The target is the ribonuclease P protein component from Actinomycetota.

Target sequence: MVVLVAPGSGTTAFVAGRRIGGAVHRNRARRILKAAWREVGTRAREGYDIAFVARGAIRGSKTQDLVAEMEELLTRAGVMGA

Starting minibinder sequence: SFDEIIDLQTDVAIEYLDAVDTESSEERQIFTRIFIRALKGMLGFPNSIAFDIDEEYSPEEREEARKEVKEILSQ

Structure prediction before any mutation:
Amino acid sequence: MVVLVAPGSGTTAFVAGRRIGGAVHRNRARRILKAAWREVGTRAREGYDIAFVARGAIRGSKTQDLVAEMEELLTRAGVMGA
Amino acid sequence: SFDEIIDLQTDVAIEYLDAVDTESSEERQIFTRIFIRALKGMLGFPNSIAFDIDEEYSPEEREEARKEVKEILSQ
């Protein structure tokens, strides 16, 4: 996935592009990104707007795979708490 | 280096351009706002964008993305 971070009020966006496939696949991609954020976001610092962009590999991925990736990326971005 | 930052901005812009037109008007507006702010933030705070990119992009995709980045940063 791609993670975009900016200072903000805590707005999130969950995005799936043409590389994902049709509407069914894009809807699933958004759902599992949201599910991963529900778990990871409990440990995230406040004060950031974050966009999560699904990539084509997400079609073969499970929610727990995305949780691990999302936490790593947000840690590199400085969003995760201690 | 500036070259590494520009390459990262270009790769992120490719992903943005792939996704921006597949979203509803409201989600697209939120996404675009975050993208522009994150992109500009890399000039002052290089940790505003994080991703794991393992795909190769075509020269055409990179060139189109470079134009988009230049337009955004020129404002």

All structures and binding effects described here are computed predictions, not measurements.

Step 1, p.Ile30Gln/p.Glu61Tyr, replaces binder residues that rest on target Thr11 and pair with target Arg19, respectively. The result is a large predicted loss. No reliable pose emerges, perhaps because a nonpolar contact and a salt bridge disappear together. The starting sequence remains the working design.

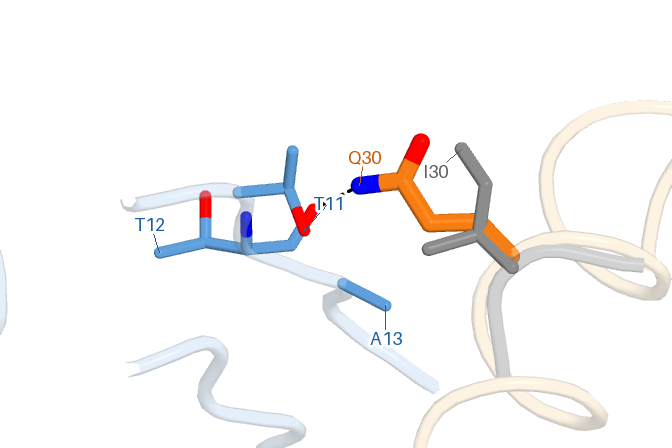
Binder p.Ile30Gln (old side chain gray, new orange) beside target Thr11, Thr12 and Ala13 (blue). Only one of the repeated predictions is pictured each time, with dashes for its possible hydrogen bonds; the text goes by what most predictions agree on, which may be fewer bonds.

Step 2, p.Leu17Ile, alters a first-helix residue that grazes target Arg18. Predicted binding is essentially unchanged. Isoleucine is equally peripheral and is not retained.

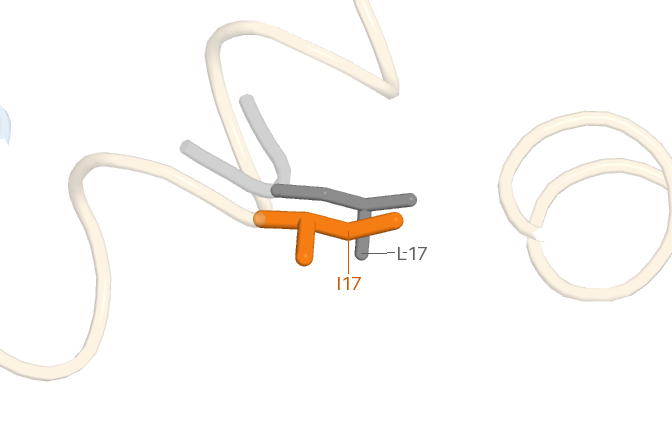
Binder p.Leu17Ile, with no target residue near enough to draw.

Step 3 is p.Asp18Gln/p.Glu23Trp/p.Ala50Trp. Binder Asp18 forms salt bridges with target Arg18 and Arg19, Glu23 pairs with target Arg30, and Ala50 hydrogen-bonds backbone to backbone with target Val3. A large predicted loss follows. The binder repositions: Gln18 touches only target Arg19, Trp23 has no stable partner, and Trp50 moves to target Ala16–Arg18 and Arg26. Removing acidic anchors while adding bulk may undermine the original pose.

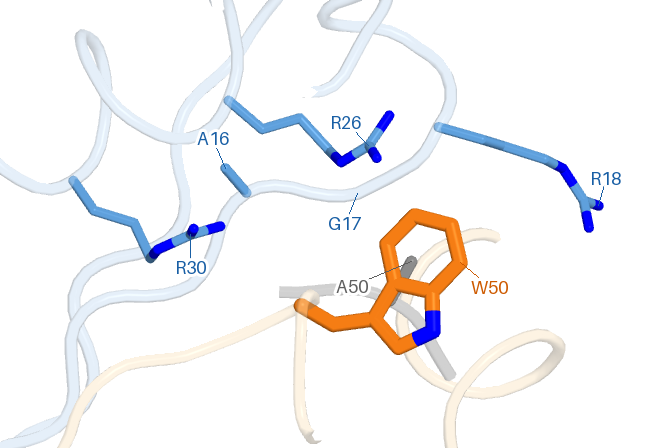
Binder p.Ala50Trp near target Ala16, Arg18 and Arg26, with the old binder superposed on the new pose.

Step 4, p.Glu23Met/p.Ala38Tyr/p.Glu61Tyr, changes the partners of target Arg30, Leu4 and Arg19, respectively. The predicted loss is large, and the binder cannot be placed confidently. Crowding at target Leu4 or lost charge pairing could be responsible.

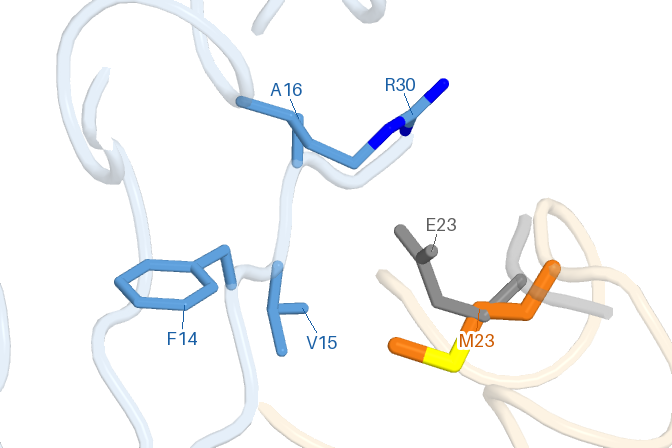
Binder p.Glu23Met with target Phe14, Val15, Ala16 and Arg30.

Step 5 is p.Val12Ala/p.Gly41Arg/p.Phe51Tyr. Binder Val12 skims target Leu4, Gly41 has no lasting contact, and Phe51 lies against target Val2. The set gives a predicted gain and joins the working design. Ala12 is out of contact, Arg41 reaches target Pro7, and Tyr51 keeps target Val2 while its backbone hydrogen-bonds to target Arg76. The added contacts may help, although no substitution is isolated.

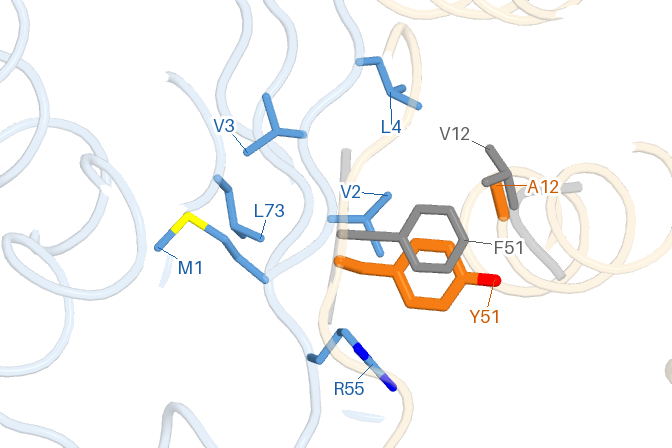
Binder p.Phe51Tyr and p.Val12Ala with target Val2, Leu4 and Arg55.

Step 6 introduces p.Ile34Val/p.Ala50Phe. Ile34, on the binder's second helix, nestles against target strand residues Leu4 and Asp49–Ala51, while Ala50 meets target Val3 and Leu73. The pair incurs a large predicted loss. Val34 exchanges target Ile50 for Val5, Phe50 adds target Arg76 and Ala77, and binder Ala38 leaves target Leu4. The helix may sit less snugly despite the new contacts.

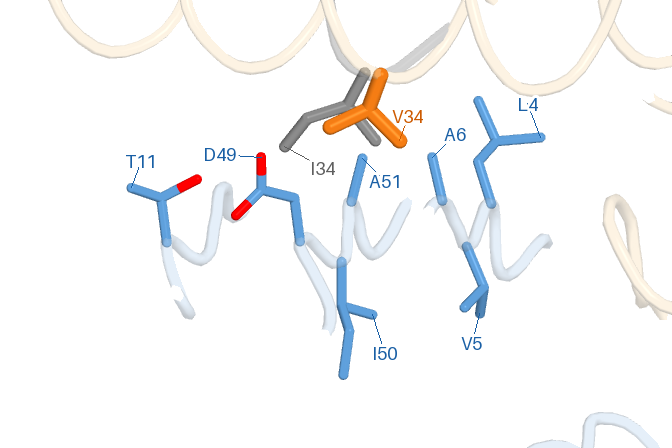
Binder p.Ile34Val with target Leu4, Asp49, Ile50 and Ala51.

Step 7, p.Thr22Val, changes a loop residue that touches target Gly17 and hydrogen-bonds to the backbone of target Ala16. A predicted gain carries it forward. Valine lies against target Gly17, Arg18 and Arg26, suggesting that nonpolar packing along the arginine stems outweighs the hydroxyl's bond.

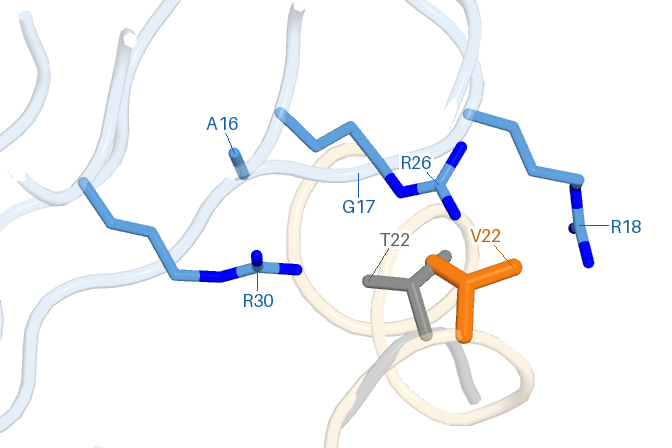
Binder p.Thr22Val with target Ala16, Gly17, Arg18 and Arg26.

Step 8, p.Ser48Ala, concerns a loop residue sharing a backbone hydrogen bond with target Val5. It produces a large predicted loss. That bond persists, while binder Tyr51 loses contact with target Arg55. The contacts do not explain so large an effect.

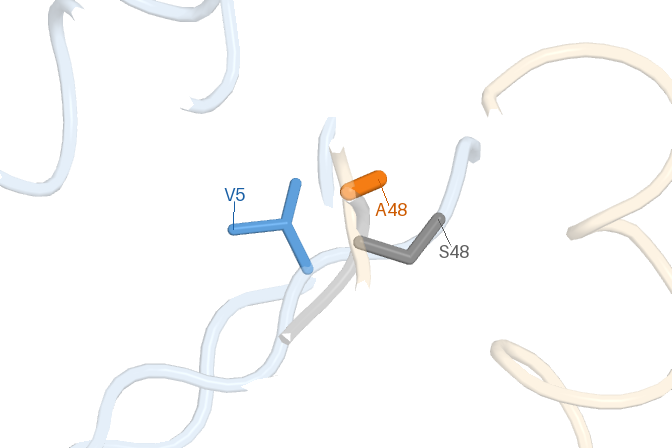
Binder p.Ser48Ala beside target Val5.

Step 9, p.Tyr57Thr, removes a loop side chain that leans on target Arg19 and hydrogen-bonds to target Arg55. A large predicted loss results, with no dependable pose. Threonine is probably too short to reach both arginines.

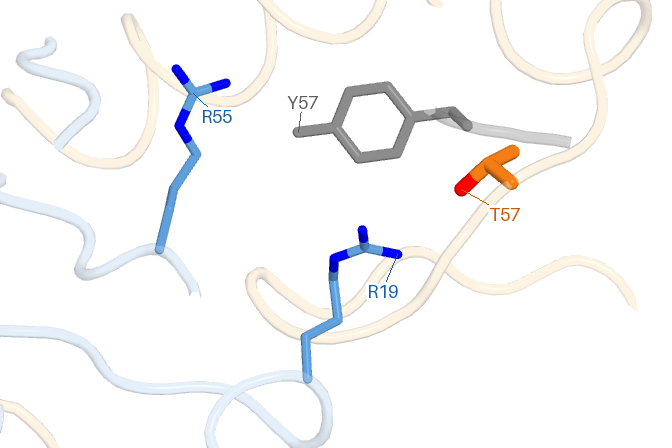
Binder p.Tyr57Thr, superposed on the earlier pose, with target Arg19 and Arg55.

Step 10 is p.Asp18Glu/p.Arg41Tyr/p.Ser48Leu. The original residues engage target Gly17–Arg19, Pro7 and Val5, respectively. The predicted loss is large, and placement is uncertain. Glutamate preserves charge, so its extra length may disrupt aspartate's hydrogen bonds to the target backbone, though either other substitution could contribute.

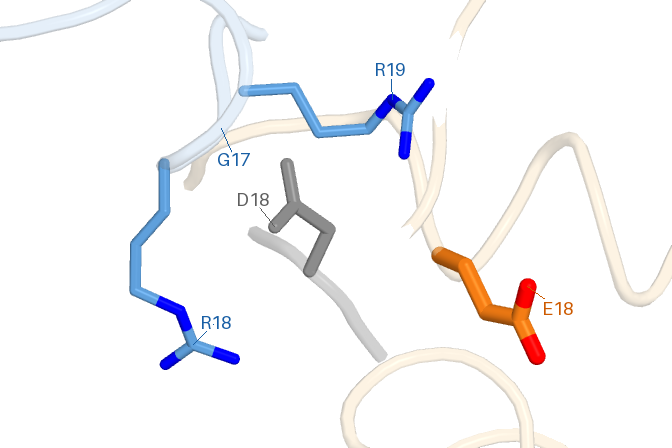
Binder p.Asp18Glu, superposed on the earlier pose, with target Gly17, Arg18 and Arg19.

Step 11 is p.Leu8Ile/p.Asp52Asn. Binder Leu8 has no persistent target contact, while Asp52 pairs with target Arg76 but lies near target Glu69. The outcome is a predicted gain, and both are kept. Ile8 remains uninvolved, and Asn52 hydrogen-bonds to target Arg76 and, through its backbone, target Arg55. The neutral amide plausibly relieves repulsion while preserving polar contact.

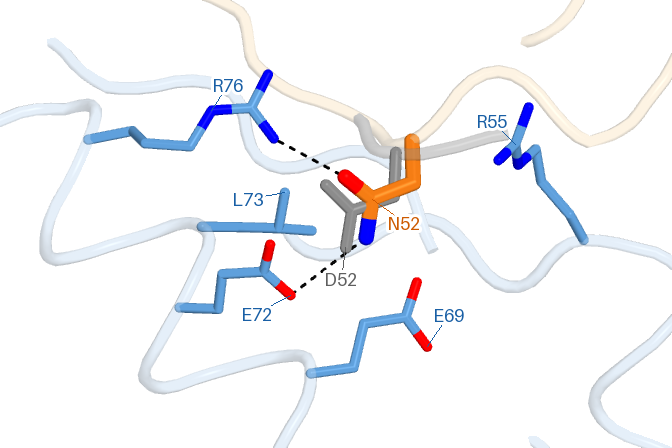
Binder p.Asp52Asn with target Arg55, Glu69, Glu72 and Arg76.

Step 12 is p.Thr10Val/p.Glu23Met/p.Ser48Ala. Binder Thr10 lacks a stable target partner, Glu23 engages target Val15, Ala16 and Arg30, and Ser48 bonds to target Val5. All three enter the working design with a predicted gain. Val10 stays out of contact, Met23 retains only target Val15, Ala48 keeps its bond, and the backbone of binder Ile53 now bonds to target Arg55. Methionine may suit the nonpolar valine, but credit cannot be assigned. Given step 8, the effect of Ala48 either depends on context or is outweighed here.

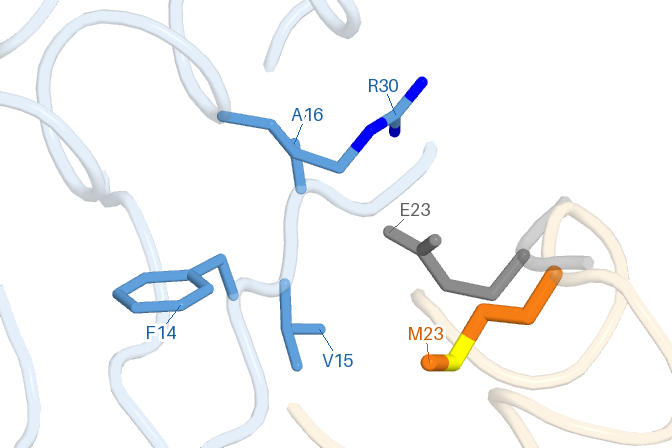
Binder p.Glu23Met with target Phe14, Val15, Ala16 and Arg30.

Step 13 is p.Leu17Asn/p.Ile49Leu/p.Glu55Asp. Binder Leu17 brushes target Arg18, Ile49 rests on target Leu4, and Glu55 pairs with target Arg55. Together the substitutions cause a large predicted loss. Asn17 and Asp55 disengage, and Leu49 shifts to target Val2. A shorter acid and altered branching may both cost useful contacts.

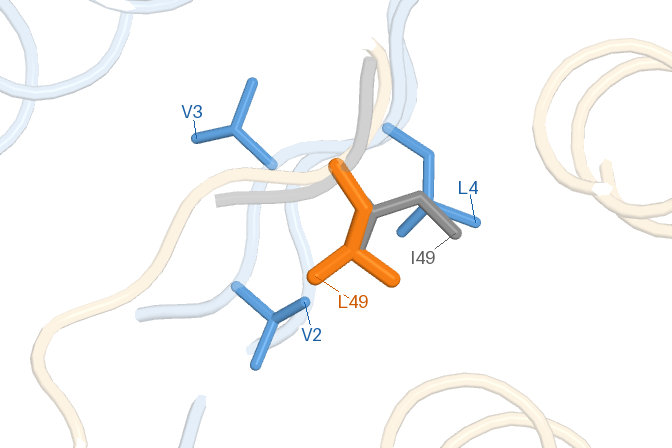
Binder p.Ile49Leu with target Val2, Val3 and Leu4.

Step 14, p.Leu17Met/p.Ile49Thr/p.Glu61Asp, changes the same neighbors of target Arg18 and Leu4, plus the third-helix partner of target Arg19. It brings a large predicted loss. Met17 and Asp61 hold no contact, and Thr49 only skims target Val2–Leu4. Reduced nonpolar packing and the missing salt bridge are plausible causes.

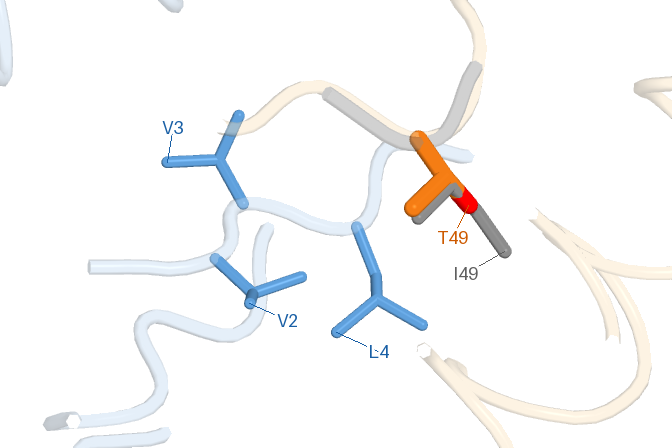
Binder p.Ile49Thr with target Val2, Val3 and Leu4.

Step 15, p.Ile53Tyr, alters a loop residue whose backbone bonds to target Arg55. The prediction is about neutral, so isoleucine stays. Tyrosine preserves the bond, which probably depends little on the side chain.

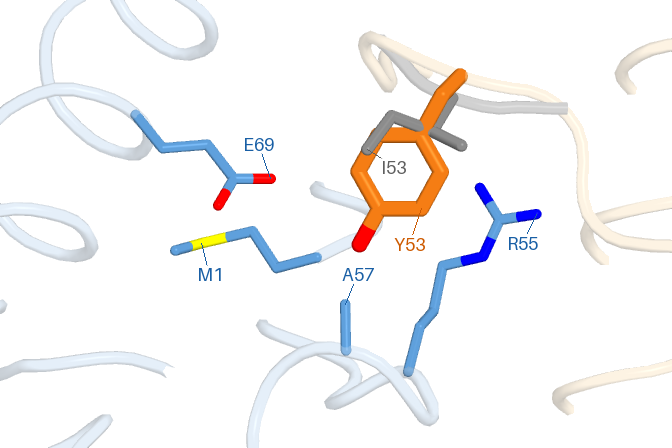
Binder p.Ile53Tyr with target Met1, Arg55, Ala57 and Glu69.

Step 16, p.Tyr51Trp, enlarges the ring resting on target Val2. This yields a predicted loss. Tryptophan keeps that contact, but binder Glu15 leaves target Arg55, hinting that the bulk disturbs neighboring packing.

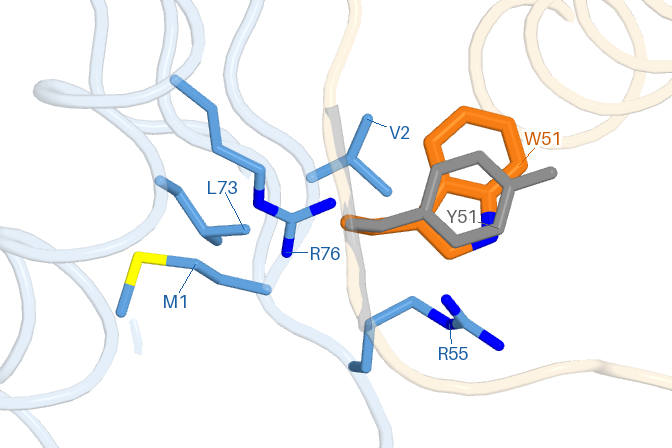
Binder p.Tyr51Trp with target Val2, Arg55 and Arg76.

Step 17 is p.Phe35His/p.Arg37Glu/p.Glu55Lys. Binder Phe35 touches target Leu4, Arg37 engages target Ala6, Pro7 and Asp49, and Glu55 pairs with target Arg55. A large predicted loss ensues. His35 still meets target Leu4, Glu37 keeps only target Ala6, and Lys55 disengages. Both charge reversals likely turn attraction into repulsion, although binder Arg33 takes over pairing with target Asp49.

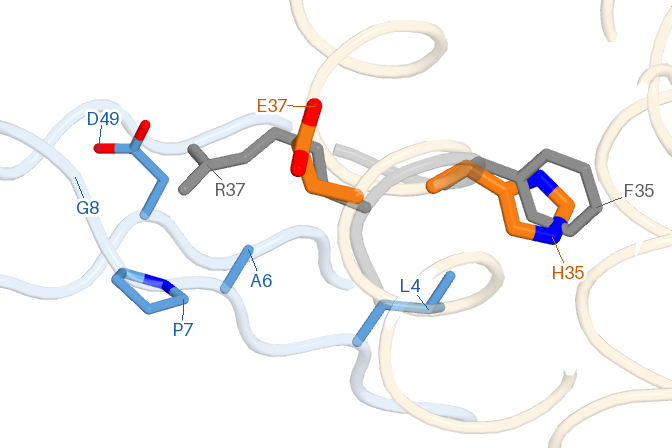
Binder p.Arg37Glu and p.Phe35His with target Leu4, Ala6, Pro7 and Asp49.

Step 18 is p.Ala12Leu/p.Ile34Leu. Binder Ala12 grazes target Leu4, and Ile34 covers target Leu4 and Asp49–Ala51. The predicted loss is large. Both leucines contact target Leu4, and Leu34 adds target Ala6, but binder Phe31, Phe35 and Arg37 lose target Ala51, Leu4 and Asp49, respectively. The leucines may push the second helix out of its fit.

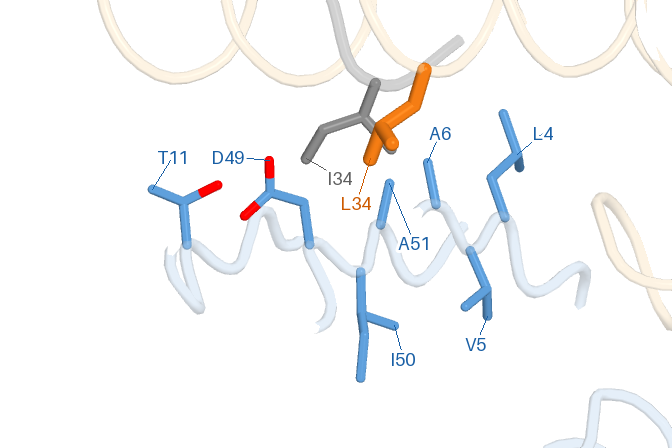
Binder p.Ile34Leu with target Leu4, Ala6, Asp49 and Ala51.

The best design is that of step 12, which carries p.Leu8Ile/p.Thr10Val/p.Val12Ala/p.Thr22Val/p.Glu23Met/p.Gly41Arg/p.Ser48Ala/p.Phe51Tyr/p.Asp52Asn. It shows a large predicted gain over the start and a confidently modelled interface.

Final sequence: SFDEIIDIQVDAAIEYLDAVDVMSSEERQIFTRIFIRALKRMLGFPNAIAYNIDEEYSPEEREEARKEVKEILSQ

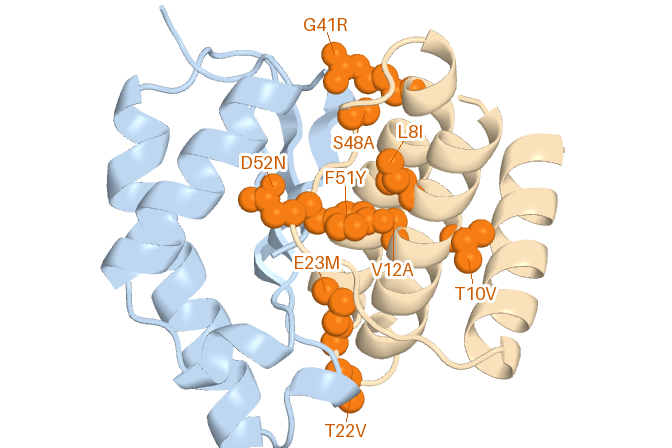
The final complex, with the target pale blue, the binder pale orange and substituted side chains as orange spheres.

The predictions favor closely fitted nonpolar side chains over the target's strands: binder Phe31, Ile34, Phe35, Ala38 and Ile49 together cover target Leu4, Val15 and Ala51. Alongside them, binder positions 48 and 50 pair backbones with target Val5 and Val3. Around this core, complementary charges appear preferred, with binder Asp18 at target Arg18, Glu61 at target Arg19, Glu55 at target Arg55 and Arg37 at target Asp49.

Single substitutions support valine at binder position 22, tyrosine at 57 and tyrosine over tryptophan at 51. Support for arginine at 41, methionine at 23 and a neutral amide at 52 comes only from combinations. Binder positions 17 and 53 tolerate some change, whereas alanine at 48 is risky alone. Mostly on evidence from combined substitutions, the predictions disfavor reshaping binder Ile34 or Ile49, adding bulk at 12, 38 or 50, and altering the length or charge of the salt-bridging residues above.